Sequence changes in a minibinder against a DUF695 protein

The target is a DUF695 domain-containing protein from Planctomycetia.

Target sequence: MSEEYRVVIPDEVFAVLEWTEDDLPAICVVNQSLANFDPKIVFAWHLSIIVDCAELADNGMPTLDENVILDQIGDHFDENIKADGNALFLARITWNGTRQFLYRVYDPKVVNAFLTDIIQNDKHIRPFDFRMELDKDWEFANYYLKHWET

Starting binder sequence: MIPYEAFVNLRNKANLERELKKMLRVAEKLLEENPDYVVELEIEEDENGTVSLELTIYDDDDEEEQ

Predicted starting complex, target first:
Amino acid sequence: MSEEYRVVIPDEVFAVLEWTEDDLPAICVVNQSLANFDPKIVFAWHLSIIVDCAELADNGMPTLDENVILDQIGDHFDENIKADGNALFLARITWNGTRQFLYRVYDPKVVNAFLTDIIQNDKHIRPFDFRMELDKDWEFANYYLKHWET
Amino acid sequence: MIPYEAFVNLRNKANLERELKKMLRVAEKLLEENPDYVVELEIEEDENGTVSLELTIYDDDDEEEQ
Repeated sequence: MSEEYRVVIPDEVFAVLEWTEDDLPAICVVNQSLANFDPKIVFAWHLSIIVDCAELADNGMPTLDENVILDQIGDHFDENIKADGNALFLARITWNGTRQFLYRVYDPKVVNAFLTDIIQNDKHIRPFDFRMELDKDWEFANYYLKHWET
Repeated sequence: MIPYEAFVNLRNKANLERELKKMLRVAEKLLEENPDYVVELEIEEDENGTVSLELTIYDDDDEEEQ
């Protein structure tokens, strides 16, 4: 018998962080509304999707045209991964020719099936890898959320 | 209850050794803390060269039924 939680998914509130990593610019967009979100145990899975960019400026950032494509990819991920309240958007990081999408996930099997279908059937616009792992204490997420908790 | 589980999907085999080493380090840490844990690792490669890894670590003495 499954546990029933009443979960209210908060409106997304974005903050932007910029820094330099390995002498290249990095930009992170984080969903600050998750800093005080409960119940955290419902979204116990940490999902990281790393998409390879095709067109880059000299500093490793995507060109304006590439950014449009990456935004379309992100919208597709959002539509399918967040469907039916199965995930919370955590963050998006752009650095050194990659765009990383981070989510907190309830049912990992649904997400794994979606992403694997894209990869195995060669449906991807840009190549990507993903990693999804159990993180009941939100340790991976708290790394990003601590920048904004004050 | 499963103490740890991970799914990794790699389009490039060059990253396989690195990801396996990460998984083994997690397993080593958990087994040191809880020697009764069981480690299951599944590896699959498709015809396009994509590698799927699945790591599950659980307690064999205990059918975690909640």

All structures and all effects of sequence changes described here are computed predictions, not measurements.

Design 1. With the starting binder as the parent sequence, what does V8M+R11S do in the first strand and the loop after it? Prediction: the pair is expected to reduce affinity. In the parent, binder Val8 rests against target Arg131, while binder Arg11 forms a salt bridge with target Asp52 and lies against Pro127. Serine has neither arginine's charge nor its reach, which may matter, but the variant cannot be placed reliably and neither change is tested alone. Both are dropped.

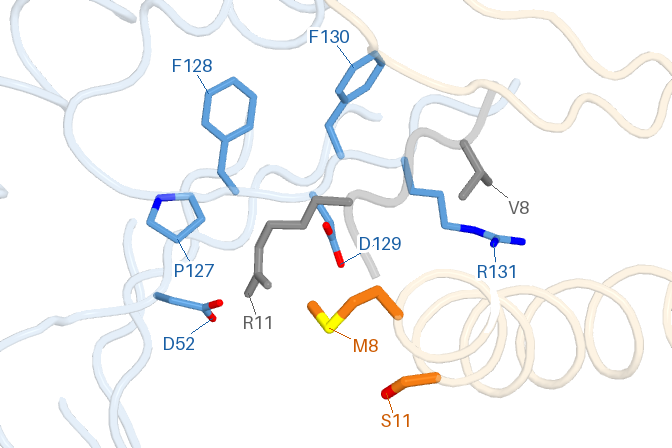
V8M+R11S laid onto the parent's pose near target Asp52, Pro127, Asp129 and Arg131, with old side chains gray, new ones orange and target residues blue. Each close-up shows one of several predicted models, with close polar atoms joined by dashes; only those that persist from model to model count as bonds in the text.

Design 2. What if the first strand and the helix both take larger side chains, through V8L+E19W? Prediction: the modelled interaction gets weaker. Binder Val8 and Glu19 both meet target Arg131, the first by packing and the second through a salt bridge. Tryptophan cannot supply that negative charge, a plausible cost, although there is no dependable pose to confirm it. The parent sequence stays.

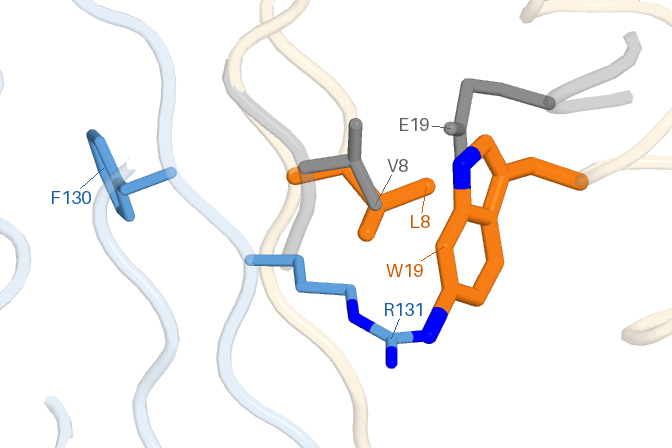
V8L+E19W beside target Phe130 and Arg131.

Design 3. How does R11F+E19D, in the loop and helix, compare? Prediction: it comes out behind. Phenylalanine removes the charge that binder Arg11 offers target Asp52. Aspartate keeps the charge of binder Glu19 but is shorter, so it may reach target Arg131 less easily. The new complex is too uncertain to separate these possibilities, and neither change is kept.

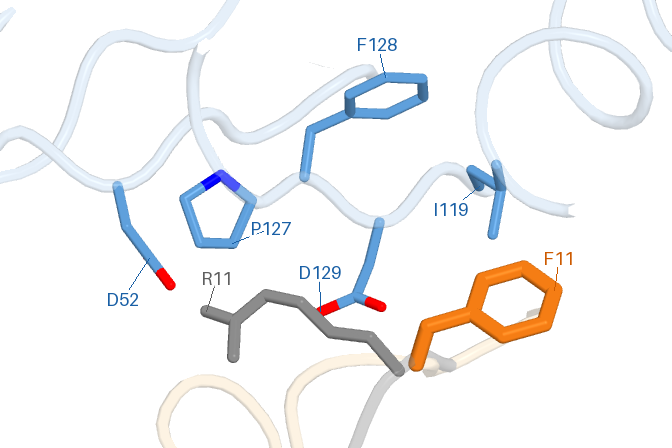
R11F with target Asp52, Ile119, Pro127 and Asp129.

Design 4. What follows from Y4L+L10E, at opposite ends of the first strand? Prediction: computed affinity falls. Binder Tyr4 lies against target Glu133 and hydrogen bonds to it, while binder Leu10 touches target Asp129. A leucine side chain cannot make that hydrogen bond, and glutamate would put one acid beside another. Either could explain why no convincing pose emerges, and the parent sequence stands.

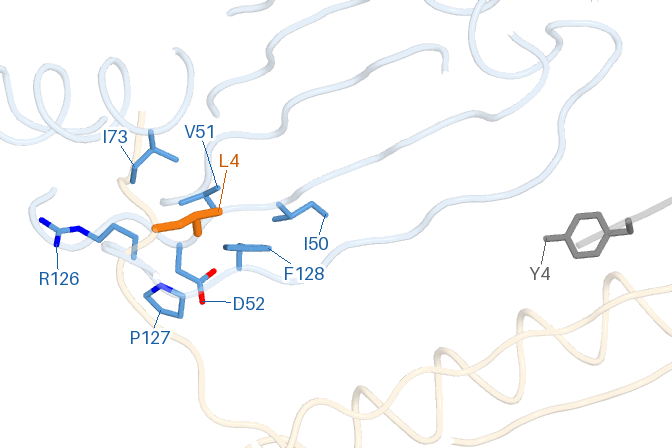
Y4L laid onto the parent's pose, with target residues including Ile50, Asp52, Arg126 and Phe128.

Design 5. What does A6W do on its own, within the first strand? Prediction: it is expected to diminish binding. Binder Ala6 sits against target Glu133, between binder residues that hydrogen bond to the target's backbone. Tryptophan may be too bulky for such closely paired strands, though its placement is unresolved. Alanine stays.

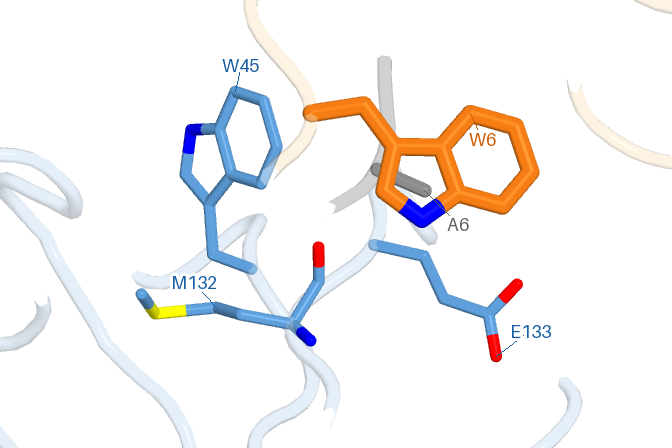
A6W near target Trp45, Met132 and Glu133.

Design 6. And N9K, farther along the same strand? Prediction: the modelled interaction gets stronger. Like asparagine, binder Lys9 lies against target Phe130 and shares a backbone hydrogen bond with it, but its other packing partner shifts from target Ile119 to Thr116. No salt bridge appears, so the benefit may come from local fit more than from charge. N9K enters the parent sequence.

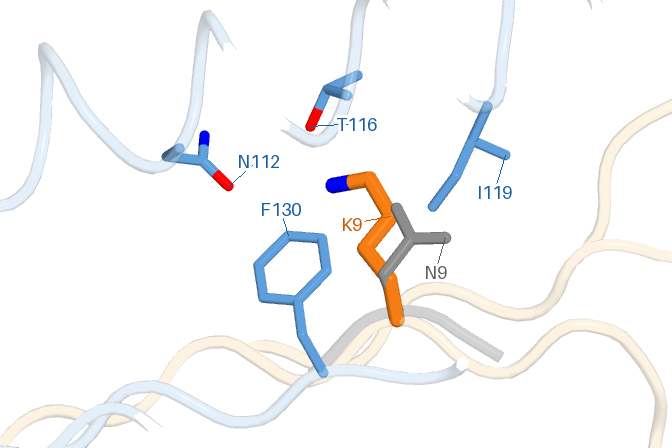
N9K among target Asn112, Thr116, Ile119 and Phe130.

Design 7. What happens when the loop and helix trade basic residues, in R11K+K22R? Prediction: computed affinity rises. Binder Lys11 gives up arginine's salt bridges to target Asp52 and Asp129, keeps the backbone hydrogen bond to Asp129, and touches Phe128 instead of Pro127. Where binder Lys22 only grazes target Arg131, Arg22 presses against Arg131 and Phe140 and forms a salt bridge with Glu133. Elsewhere, binder Lys29 pairs with target Glu139, and binder Ile2 loses its hydrogen bond to target Lys136. Closer engagement of the helix may outweigh both the losses and the like charges of Arg22 and Arg131. Both changes carry forward.

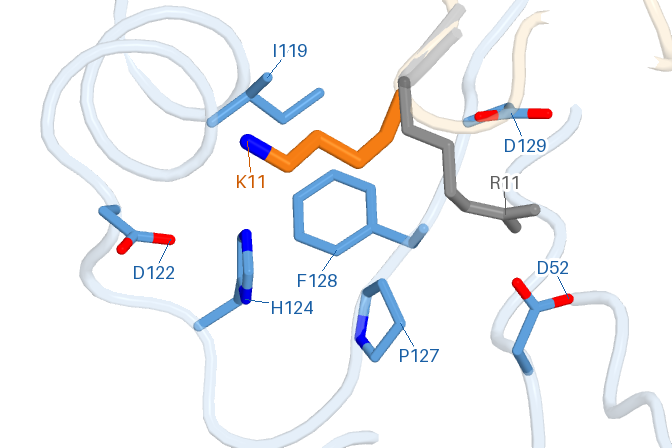
R11K with target Asp52, Pro127, Phe128 and Asp129.

Design 8. How does L10I+R18H, in the first strand and helix, fare? Prediction: it comes out ahead. Binder Ile10 rests on target Asp129 as leucine does. Binder Arg18 merely brushes target Ile50, and His18 has no lasting partner on the target. The contacts do not explain the gain, although isoleucine's general preference for strands could contribute. This becomes the parent sequence.

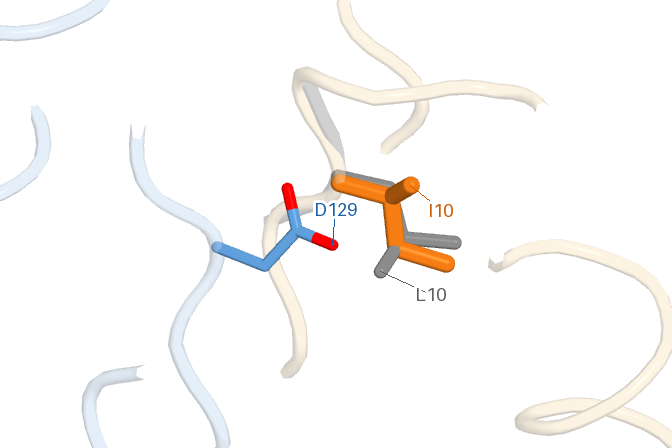
L10I beside target Asp129.

Design 9. What about Y4L+D46N, in the first and second strands? Prediction: computed affinity falls steeply. Binder Asp46 has no steady contact to lose, whereas replacing binder Tyr4 removes the ring and hydroxyl that meet target Glu133. The variant finds no reliable pose. Y4L, shared with design 4, is the likelier cause, but again it is not isolated. Both changes are discarded.

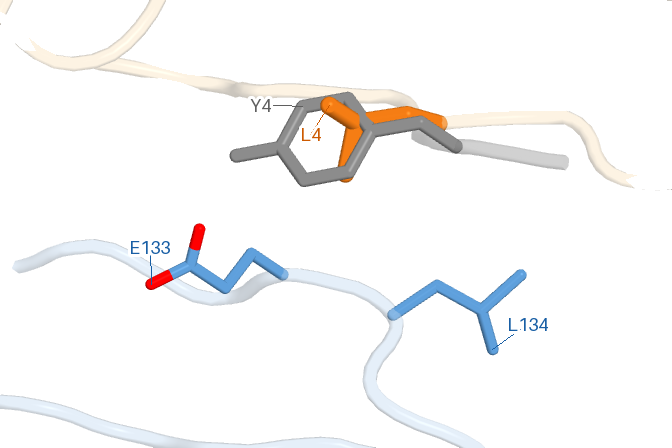
Y4L laid onto the parent's pose beside target Glu133 and Leu134.

Design 10. What if K9G+L24G puts glycine into both the first strand and the helix? Prediction: the pair is expected to enhance affinity. Binder Gly9 loses lysine's packing against target Thr116 and Phe130 but retains the backbone hydrogen bond to Phe130. Binder position 24 has no steady target contact before or after. Meanwhile, binder Phe7 gains packing against target Pro108 and Asn112, and binder Lys11 gains a salt bridge with target Asp122. Removing bulk may let these residues settle more closely. Both glycines are kept.

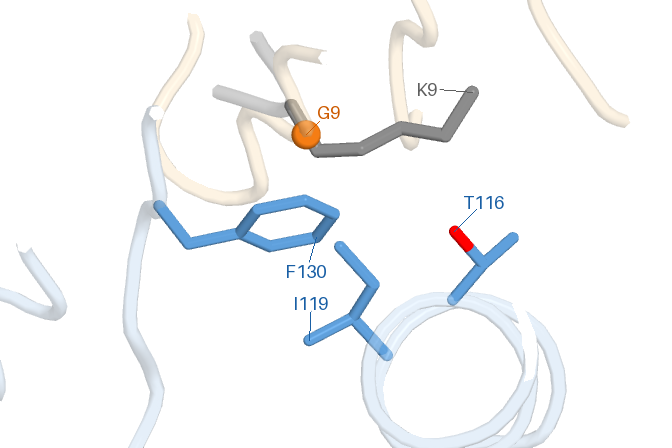
K9G near target Thr116, Ile119 and Phe130.

Design 11. Which way does R22Y+D46S go, in the helix and second strand? Prediction: it is expected to boost binding. Binder Tyr22 lies against target Arg131 and Glu133, replacing the salt bridge to Glu133 with a hydrogen bond and removing the positive charge beside Arg131. Binder Ser46 settles against target Gln120, which aspartate scarcely touches. Nearby, binder Asn48 gains contact with Gln120 and hydrogen bonds to target Asp122 and the backbone of Ile119. Either site could account for the gain, and both changes join the parent sequence.

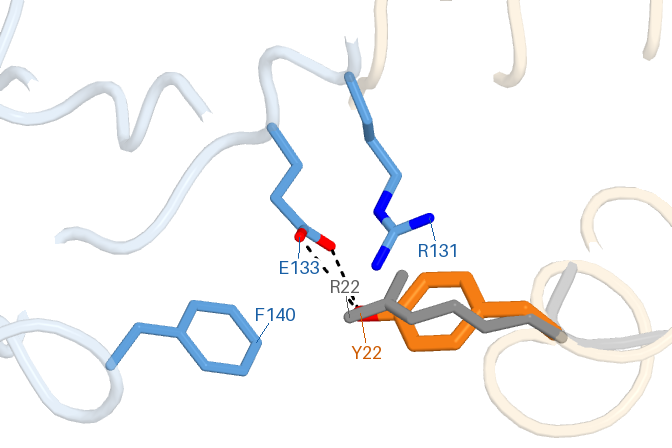
R22Y with target Arg131, Glu133 and Phe140.

Design 12. What does Y4N+N12R do in the first strand and its following loop? Prediction: the modelled interaction gets much weaker. In the parent, binder Tyr4 engages target Glu133, and binder Asn12 has a backbone hydrogen bond with target Asp129. The variant adopts a different pose, in which Asn4 and Arg12 only skim target Glu18 and Asp11, respectively. This suggests that the original arrangement has lost support, and the parent sequence is retained.

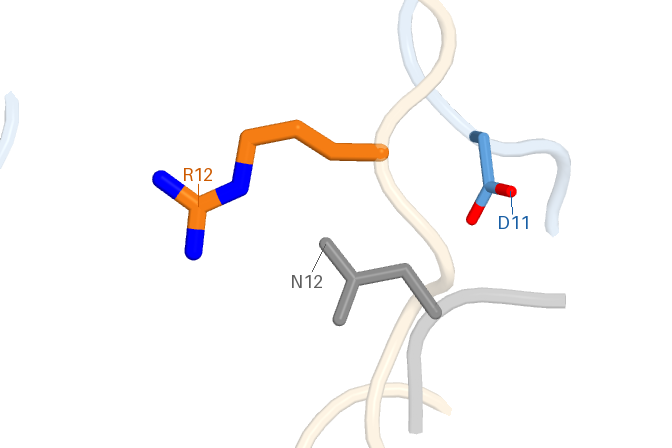
N12R near target Asp11, with the parent binder laid onto the variant's pose.

Design 13. How does the first strand respond to Y4E+I10V? Prediction: the design comes out far behind. Glutamate would replace the hydrogen bond and packing of binder Tyr4 with a negative charge beside target Glu133. Valine also trims binder Ile10, which touches target Asp129. Repulsion is a reasonable guess, but no trustworthy pose is available to show it. Neither change is adopted.

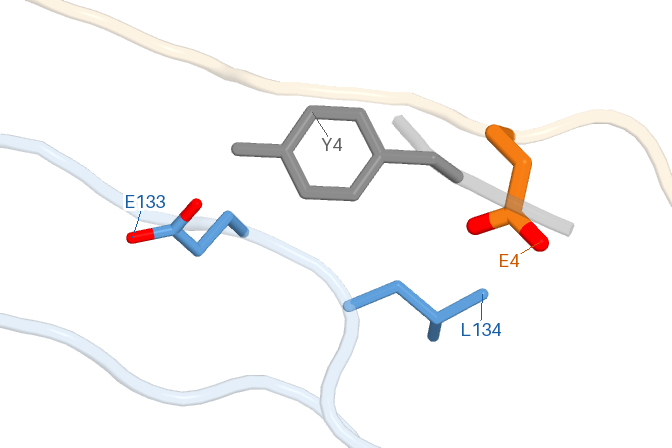
Y4E with target Glu133 and Leu134.

Design 14. And with the opposite charge, in Y4K+I10V? Prediction: the pair is expected to reduce affinity sharply. Binder Lys4 could in principle pair with target Glu133, yet no settled complex emerges. Charge alone seems a poor substitute for tyrosine's ring and hydroxyl, although I10V, beside target Asp129, could be contributing in both this design and the previous one. The parent sequence is unchanged.

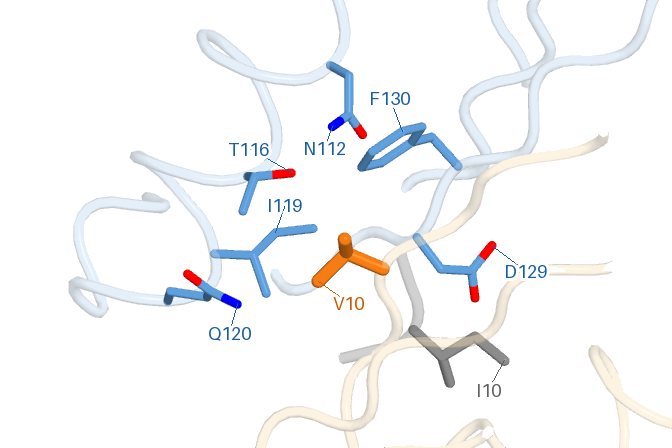
I10V with target residues including Thr116, Ile119, Asp129 and Phe130.

Design 15. What comes of F7S+E19K, in the first strand and helix? Prediction: computed affinity drops a long way. Binder Phe7 nestles among target Trp45, Pro108, Asn112 and Met132, and binder Glu19 pairs with target Arg131. The variant sits differently: Ser7 has no stable contact, while Lys19 meets target Ile9 and forms a salt bridge with Asp11. Lost aromatic packing and the reversed charge could each be responsible. Both changes are set aside.

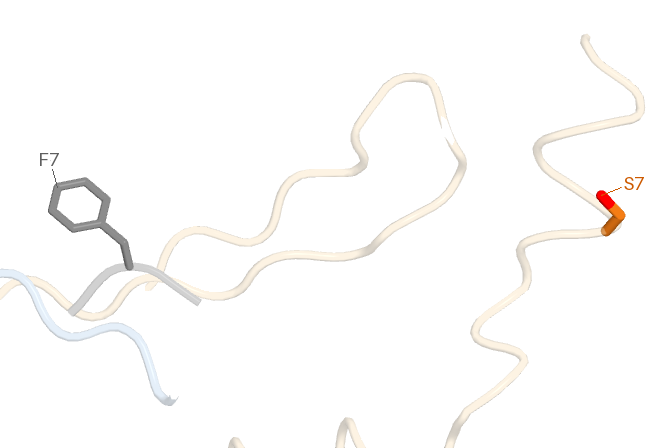
F7S with the parent binder laid onto the variant's pose and no target residue near enough to draw.

Design 16. What if K11R alone returns arginine to the loop? Prediction: computed affinity is about the same. Binder Arg11 preserves lysine's packing against target Ile119, salt bridge with Asp122 and backbone hydrogen bond to Asp129, but loses the contacts with His124 and Pro127. Either basic residue seems adequate here. That hints that K22R drives the gain in design 7, though the surrounding sequence differs. The parent sequence keeps lysine.

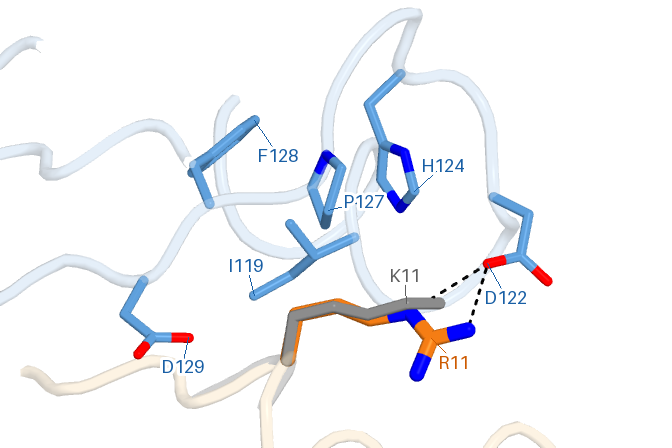
K11R among target Ile119, Asp122, His124, Pro127 and Asp129.

The best overall is design 11, which carries N9G+L10I+R11K+R18H+K22Y+L24G+D46S relative to the start. It comes out far ahead of the starting binder in the prediction, with a confidently modelled interface.

Final binder sequence: MIPYEAFVGIKNKANLEHELKYMGRVAEKLLEENPDYVVELEIEESENGTVSLELTIYDDDDEEEQ

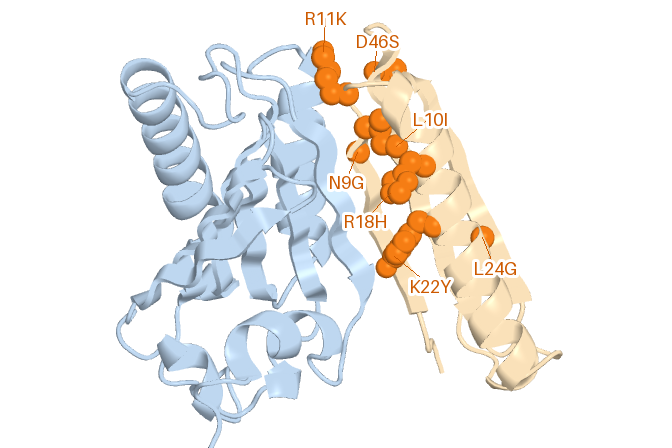
The final complex, with the target pale blue, the binder pale orange and side chains that differ from the start as orange spheres.

So what does this target want from a binder? The predictions favor a strand paired with the target's own, with backbone hydrogen bonds from binder Glu5, Phe7 and Gly9 to target Leu134, Met132 and Phe130. Along that binder strand, they favor tyrosine at 4 against target Glu133, a small residue at 6, phenylalanine at 7 beside target Trp45, and branched hydrophobic residues at 8 and 10, here valine and isoleucine. Position 9 appears able to do without a side chain.

Around the strand, the predictions favor a basic residue at binder position 11 for target Asp122, glutamate at 19 for target Arg131, and tyrosine at 22 across target Arg131 and Glu133. The binder's small polar residues Ser46, Asn48, Thr50 and Ser52 meet the target's helix end around Ile119 and Gln120.

The predictions argue against tryptophan at binder position 6, replacing Tyr4 or Phe7, enlarging Val8, removing the positive charge at 11, and shortening, removing or reversing the acid at 19. Only the first of these rests on a change made alone, so the others are inferences from paired changes.